# An antibody Fv against an AraC/XylS-type domain from Paenibacillus

Target, an HTH araC/xylS-type domain-containing protein: MIRKINDLIHKEYANPNLSLNWIADELDMSSIYLSRVYKQQTLAAIVDVINNVRMERAKEFLLNTDWPIVDIAVKSGYTSSSYFHRMFKKSFSVTPSDYRKMNLG

Starting Fv, heavy (VH) and light (VL) chains: VH: EVQLVQSGAEVKKPGSSVKVSCKASGYTFAIYFIHWVRQAPGQSLEWIGYIIPLNGNTDYNQKFKNRATLTVDNPTNTAYMELSSLRSEDTAFYYCVNEYNALYYWGQGTLVTVSS VL: DIQLTQSPSTLSASVGDRVTITCRASESASDDIESELTWFQQKPGKAPKLLMYATDKLASGVPSRFSGSGSGTEFTLTISSLQPDDFATYYCQQVDDDMLSFGQGTKVEVK

Modelled complex:
Amino acid sequence: MIRKINDLIHKEYANPNLSLNWIADELDMSSIYLSRVYKQQTLAAIVDVINNVRMERAKEFLLNTDWPIVDIAVKSGYTSSSYFHRMFKKSFSVTPSDYRKMNLG
Amino acid sequence: EVQLVQSGAEVKKPGSSVKVSCKASGYTFAIYFIHWVRQAPGQSLEWIGYIIPLNGNTDYNQKFKNRATLTVDNPTNTAYMELSSLRSEDTAFYYCVNEYNALYYWGQGTLVTVSS
Amino acid sequence: DIQLTQSPSTLSASVGDRVTITCRASESASDDIESELTWFQQKPGKAPKLLMYATDKLASGVPSRFSGSGSGTEFTLTISSLQPDDFATYYCQQVDDDMLSFGQGTKVEVK
């Protein structure tokens, strides 16, 4: 079950509708049960895992492409470049632009 | 869709405190920031602060920093806003507001009336 | 701190009118991305409701007669043909370092 949840998160991270409830519906499961079992077995909340997967993918895009920041936000599952920028800065303590700059030169 | 249900209206005396609850009811799919916003009758919207339920991190409008306290009880999916040293100008509707992925969903509001 | 100024404060209009509301920010939100704006609609006795996000995107269930545009420090909300359901107060909003700023509101009322 945890493997199926993680596989779904890694497959669907770019979907802005990805959430606990979306995963529960996709797997035909109770969201309350899924949340409890996932937290018990992994010690992490699903919403935090989703955020982490999106942020790690965003780092990969920043390093491996020349895509504009706005396009990386969309490819990472965010509907707003402003929101993406805020989440990236909270996760890594630098802006997406500064992260790319630091690693290019 | 996120549904936020707030506690009922309160009538308070100057100098007292109020604690408003905000429960994410039934079917909750995505919450990252819980903001608190107030609106005095006939006035515009005023931001009080936020809490991030996942880690308990808060920040406040400087105007409220010494009087407002934001907390969460994660087992019950309930956020709280406590405002102390109440004055008549604190009479307002108080809203909890969920922010996730640039979407905003508001609670129904709680009227707090401060009168002598 | 970002300060948002809406104009007009009050607007009298008739059903079928094209309505434009402006929101001006005291500064841009970030140097490395374009500023974005949120719009809320509020009817008497009700909480505000999300109308537009990311400057030009409609919230779920919002009719296509609503549109948003703008960049930098100047933004607009347009209702192409005002309907009876659209008489309400409209607020613009931005986020700066996770802090919310609101415009003072624009009341759209029956002429």

The site centered on a target helix bearing Y83, H85, R86, M87 and K90, and on the preceding G77–S80 loop. Heavy Y32 and F33 packed against the helix, heavy E99 and light D98 formed salt bridges to it, and heavy N101 and light E36 made hydrogen bonds around the loop. Numbering runs sequentially along each chain, without an antibody scheme.

All structures and binding effects described here were computed, and none was measured. Each mutant was built from and compared with the best design so far, called the template.

## The basic helix and its flanks

Heavy I31V + heavy A102P + light D98A was expected to be a much weaker binder. No reliable complex emerged. Heavy I31 had only grazed target V47, and heavy A102 target T79, S80 and Y83, whereas light D98 had formed salt bridges with target R86 and K90. Losing that carboxylate was a plausible cause, though proline could also have distorted CDR-H3.

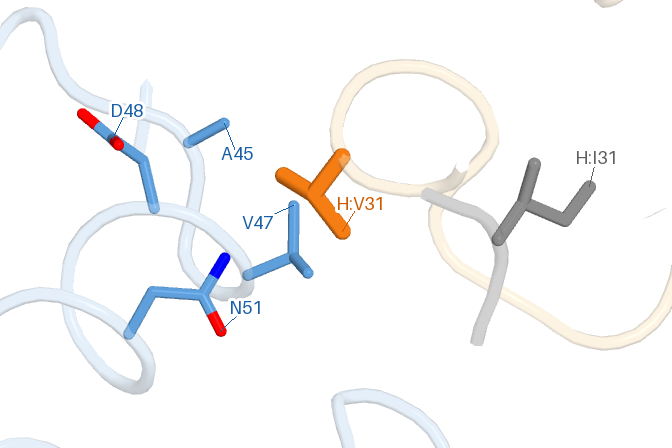
Heavy I31V, overlaid on the template's pose near target V47, D48 and N51, with the old side chain gray, the new one orange and target residues blue. Each close-up shows one of several predicted models, with close polar atoms joined by dashes; the discussion ignores those that don't recur across predictions.

Heavy F29N + heavy F33L + light D98N was predicted to be severely damaging, and its placement on the target was uncertain. Heavy F29 had merely brushed target L20, but heavy F33 had lain against target Y83, R86 and K90. Leucine lacks that flat ring, and asparagine keeps the shape of light D98 without its charge, so either loss could have mattered.

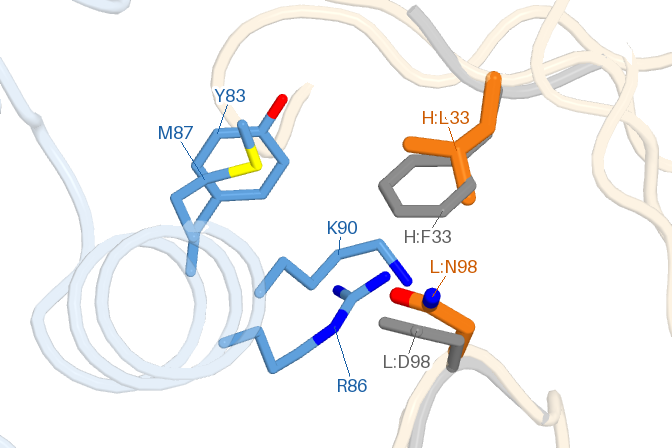
Heavy F33L + light D98N, overlaid on the template's pose beside target Y83, R86, M87 and K90.

The mutant heavy F33N + light D32Q + light V95A was expected to reduce affinity sharply. It had no dependable binding mode. Besides replacing the heavy F33 ring with a small polar group, it altered light D32, which had hydrogen-bonded to target H85, and shortened light V95, which had rested on target R86. The blame could not be divided among them.

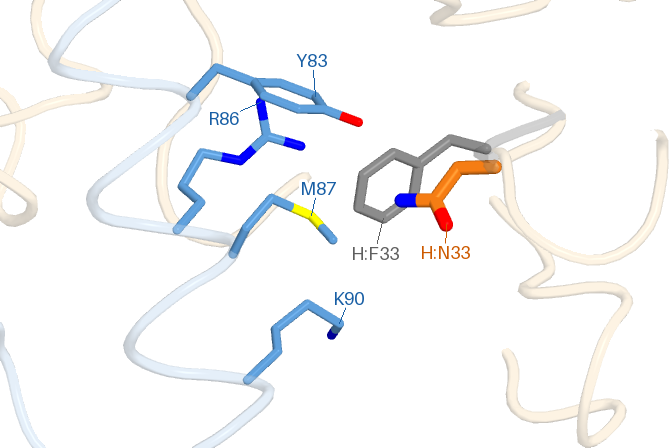
Heavy F33N, overlaid on the template's pose beside target Y83, R86, M87 and K90.

Heavy Y27H + heavy Y100P + light I33V was predicted to be tolerated, leaving affinity about the same. The pose shifted. Heavy Y100's hydrogen bond to target R54 gave way to a glancing proline contact with target Y83, against which heavy A102 now packed. Heavy H27 settled on target L20, and light V33 kept target H85 while trading S82 for S81. The bond to R54 thus seemed dispensable, or its loss was offset. The template was retained.

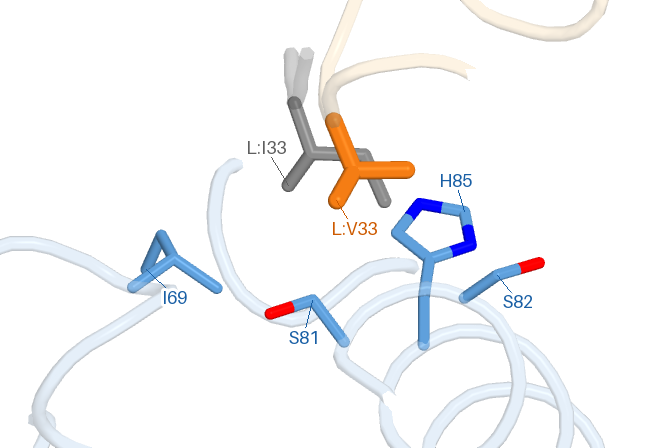
Light I33V among target I69, S81, S82 and H85.

A far weaker binder was expected from heavy Y32W + heavy L54K + light D98R. No trustworthy complex was found. Heavy Y32 had packed on target M87, where tryptophan would need more room, and heavy L54 had lacked a steady partner. Arginine at light 98 would have faced target R86 and K90, probably replacing attraction with repulsion.

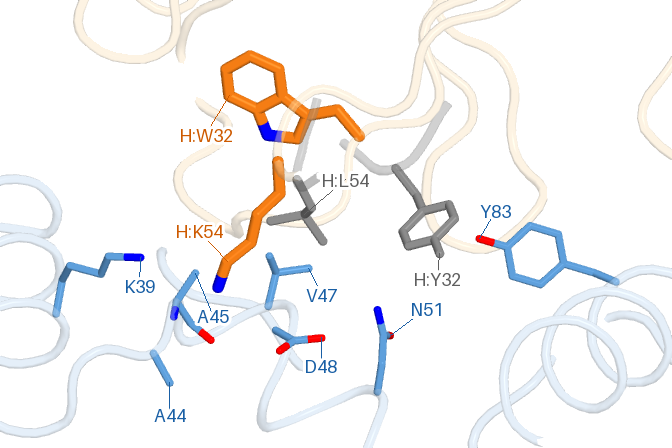
Heavy Y32W + heavy L54K, overlaid on the template's pose near target V47, D48, N51 and Y83.

## The target loop and the neighboring side chains

Light E34K was expected to enhance affinity, and this mutant became the template. The glutamate had held no steady contact, and the lysine only skimmed target S81 and S82, so the contacts explained little. One possibility was that it eased repulsion within the acidic CDR-L1, which also carried light D31, D32 and E36.

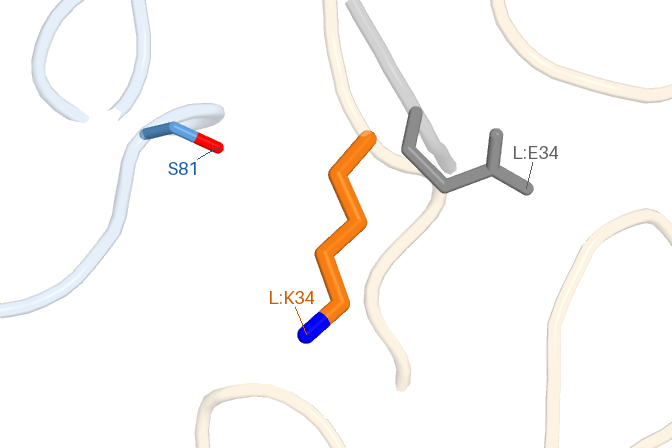
Light E34K beside target S81.

Heavy N101D was predicted to leave affinity essentially unchanged and was not adopted. The asparagine had hydrogen-bonded to the backbone of target G77 and T79 and packed on target Y78. Aspartate instead bonded to the backbone of target T79 and S80 and to T79 itself, while packing on Y78, T79 and Y83. Heavy Y27 lost its packing on target N21. Either small polar side chain apparently suited this loop.

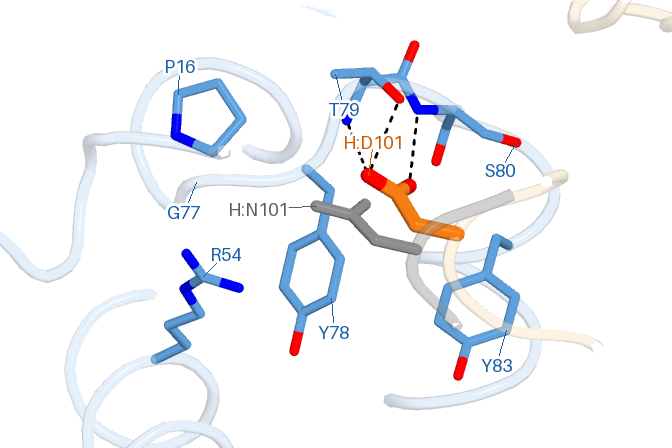
Heavy N101D against target G77, Y78, T79, S80 and Y83.

Heavy N101V + light V95Q + light D97Q was expected to bind far more weakly, and no convincing pose was obtained. Valine could not supply the side-chain hydrogen bonds available to asparagine or aspartate at heavy 101. The glutamines also put a polar group where light V95 had packed on target R86, and removed the charge that had paired light D97 with target K89. Any of these might have contributed.

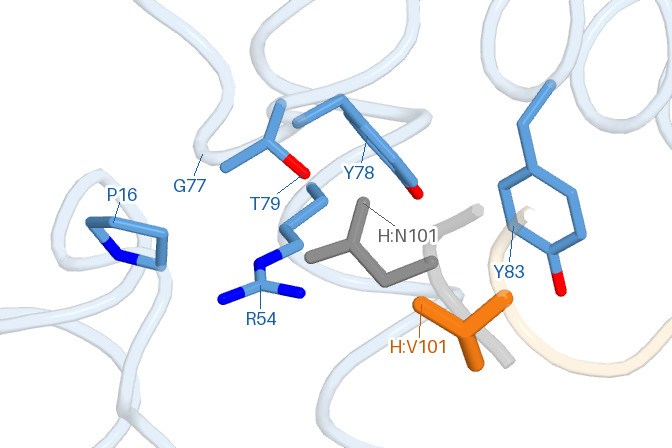
Heavy N101V near target G77, Y78, T79 and Y83.

A large loss of affinity was expected for heavy Y27D + heavy Y100R + light E36Y. Its docking was unresolved. In the template, heavy Y27 had packed on target N21 and heavy Y100 on target V47, but both positions had accepted other residues earlier. Light E36 had hydrogen-bonded to target S80 and the backbone of S81, an arrangement that a bulky tyrosine seemed unlikely to reproduce, although the new charges might also have hurt.

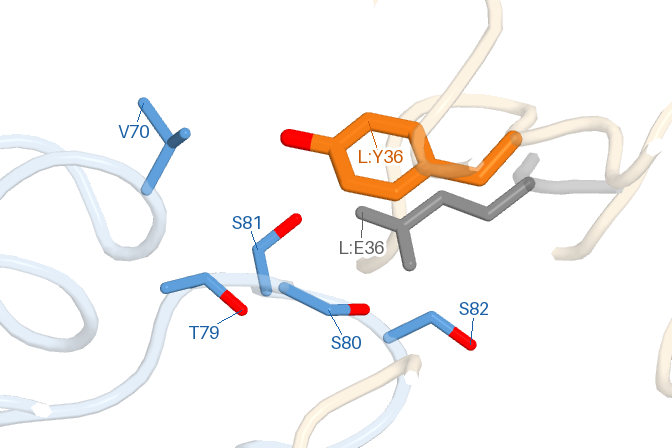
Light E36Y beside target T79, S80, S81 and S82.

Heavy E99R alone was predicted to be highly damaging. The glutamate had packed on target Y83 and formed a salt bridge with target R86, and with arginine no credible complex remained. This single change gave direct evidence of the position's importance, most likely because a longer, positive side chain was set against another arginine.

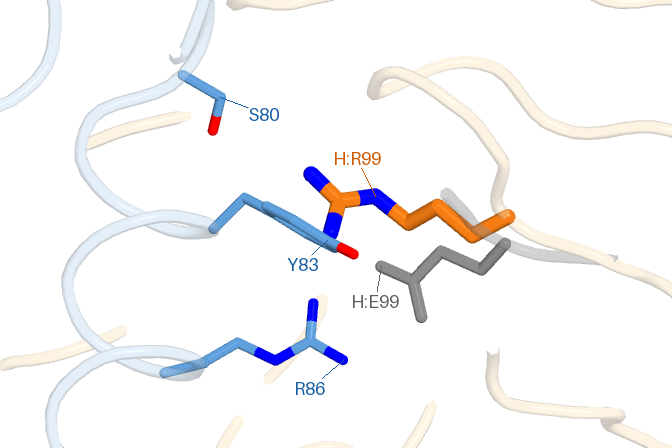
Heavy E99R, overlaid on the template's pose near target S80, Y83 and R86.

## The heavy-chain loops and the rim of the site

Heavy L54Y + light K34E + light D96S was expected to be a much weaker binder. The Fv adopted a different pose. Heavy L54 had packed on target D48, but the tyrosine met target Q41, and light E34 grazed target I32. Neither residue at light 96 made steady contact. Undoing the favorable light E34K probably cost something, but the contacts did not explain the relocation.

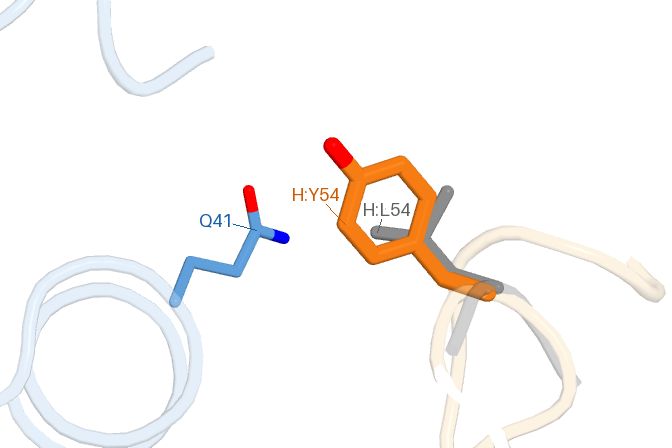
Heavy L54Y near target Q41, with the template laid onto the new pose.

Heavy Y100V + heavy Y104F + light V95I was expected to reduce affinity greatly, yielding no well-defined complex. Heavy Y100 had rested on target V47 and light V95 on target R86, while heavy Y104 had no steady target contact. Since proline had been tolerated at heavy 100 in another combination, loss of that ring was an insufficient explanation, and the cause remained unclear.

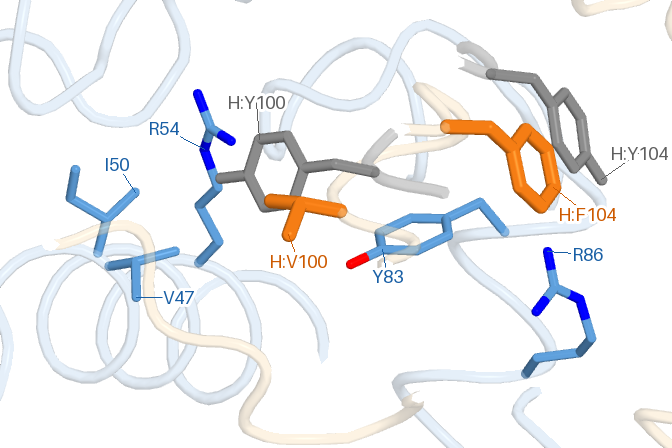
Heavy Y100V + heavy Y104F, with target V47, I50, R54, Y83 and R86.

Heavy L54Y + heavy N101D + heavy A102G was predicted to be advantageous, and all three changes entered the template. Heavy D101 again bonded to target T79 and the S80 backbone, and heavy G102 lightly touched target S80 and Y83. Heavy Y54 held no steady contact, and heavy E99 stopped packing on target Y83. Because heavy N101D alone had been neutral, the gain presumably needed another change. Glycine may have helped the aspartate settle, but its effect was not isolated.

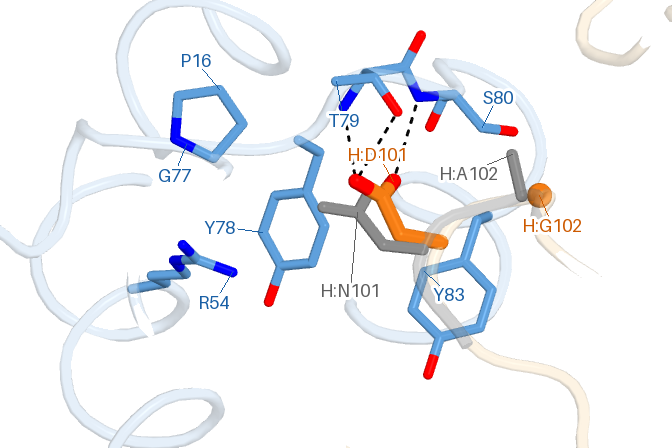
Heavy N101D + heavy A102G against target G77, Y78, T79, S80 and Y83.

Heavy Y27R + heavy Y32R + light D97R was expected to be a weaker binder and was set aside. Where heavy Y32 had packed on target M87, arginine added a salt bridge to target D48, a hydrogen bond to the V47 backbone and packing on N51 and Y83. Heavy R27 rested on target N21, while light 97 lost its faint contact with target K89. The richer contacts did not explain the loss, though extra positive charge near a basic helix may have outweighed them.

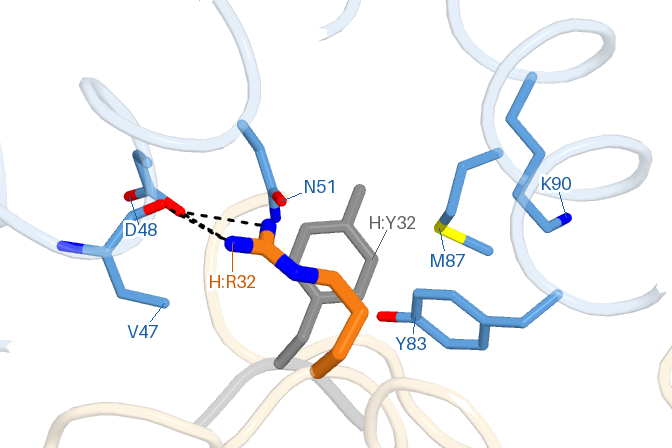
Heavy Y32R among target V47, D48, N51, Y83 and M87.

Heavy F29K + heavy P53L + light V95I was expected to enhance affinity and became the template. Heavy F29 had lacked steady contacts, whereas lysine brushed target P16, N17, S19 and L20. Heavy 53 still had no regular partner, and light I95 packed on target R86 as valine had. Heavy Y32, F33 and E99 gained packing on target V47, M87 and Y83 respectively, while heavy D101 lost its own backbone's hydrogen bond to target T79. This suggested a snugger fit, attributable to no single change.

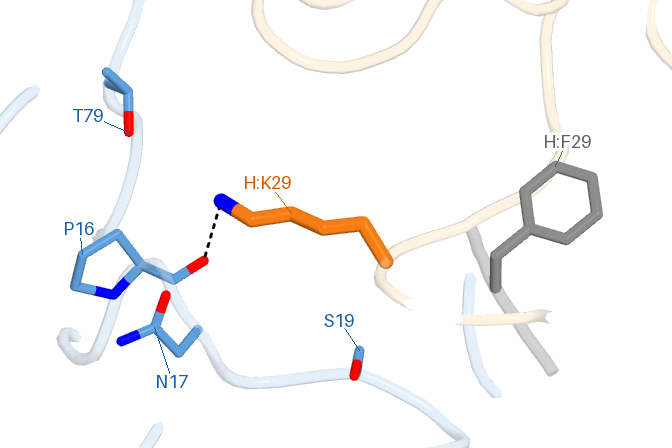
Heavy F29K near target P16, N17 and S19.

## The whole interface

The best design carried heavy F29K + P53L + L54Y + N101D + A102G and light E34K + V95I. It was expected to be a far stronger binder than the starting Fv, with a confidently modelled interface in which heavy Y54 now packed on target A45 and V47.

Its sequence: VH: EVQLVQSGAEVKKPGSSVKVSCKASGYTKAIYFIHWVRQAPGQSLEWIGYIILYNGNTDYNQKFKNRATLTVDNPTNTAYMELSSLRSEDTAFYYCVNEYDGLYYWGQGTLVTVSS VL: DIQLTQSPSTLSASVGDRVTITCRASESASDDIKSELTWFQQKPGKAPKLLMYATDKLASGVPSRFSGSGSGTEFTLTISSLQPDDFATYYCQQIDDDMLSFGQGTKVEVK

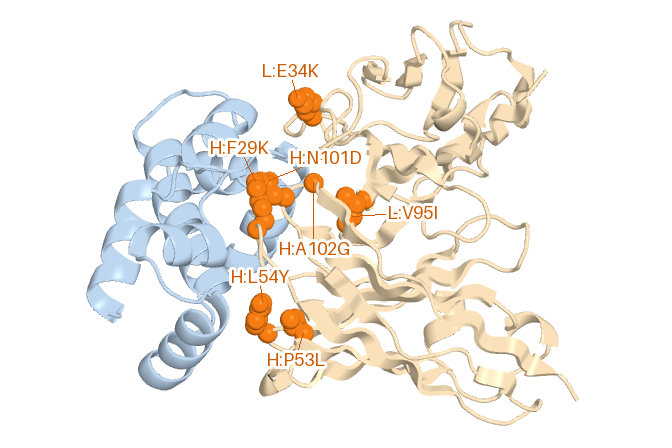
The final complex, with the target pale blue, the binder pale orange and side chains differing from the start shown as orange spheres.

The predictions favored carboxylates facing the target's basic helix: heavy E99 at R86, light D98 at R86 and K90, and light D32 at H85. They favored aromatic rings at heavy 32 and 33 over target V47, Y83, M87 and K90, and valine or isoleucine at light 95 against target R86. Around target T79–S81, they favored hydrogen-bonding side chains, namely asparagine or aspartate at heavy 101 and glutamate at light 36. At the rim, lysine was preferred to glutamate at light 34.

The clearest thing to avoid was arginine at heavy 99. Neutralizing or reversing light D98, shrinking heavy F33, and putting valine at heavy 101 or tyrosine at light 36 also accompanied large predicted losses, though only in combination with other changes.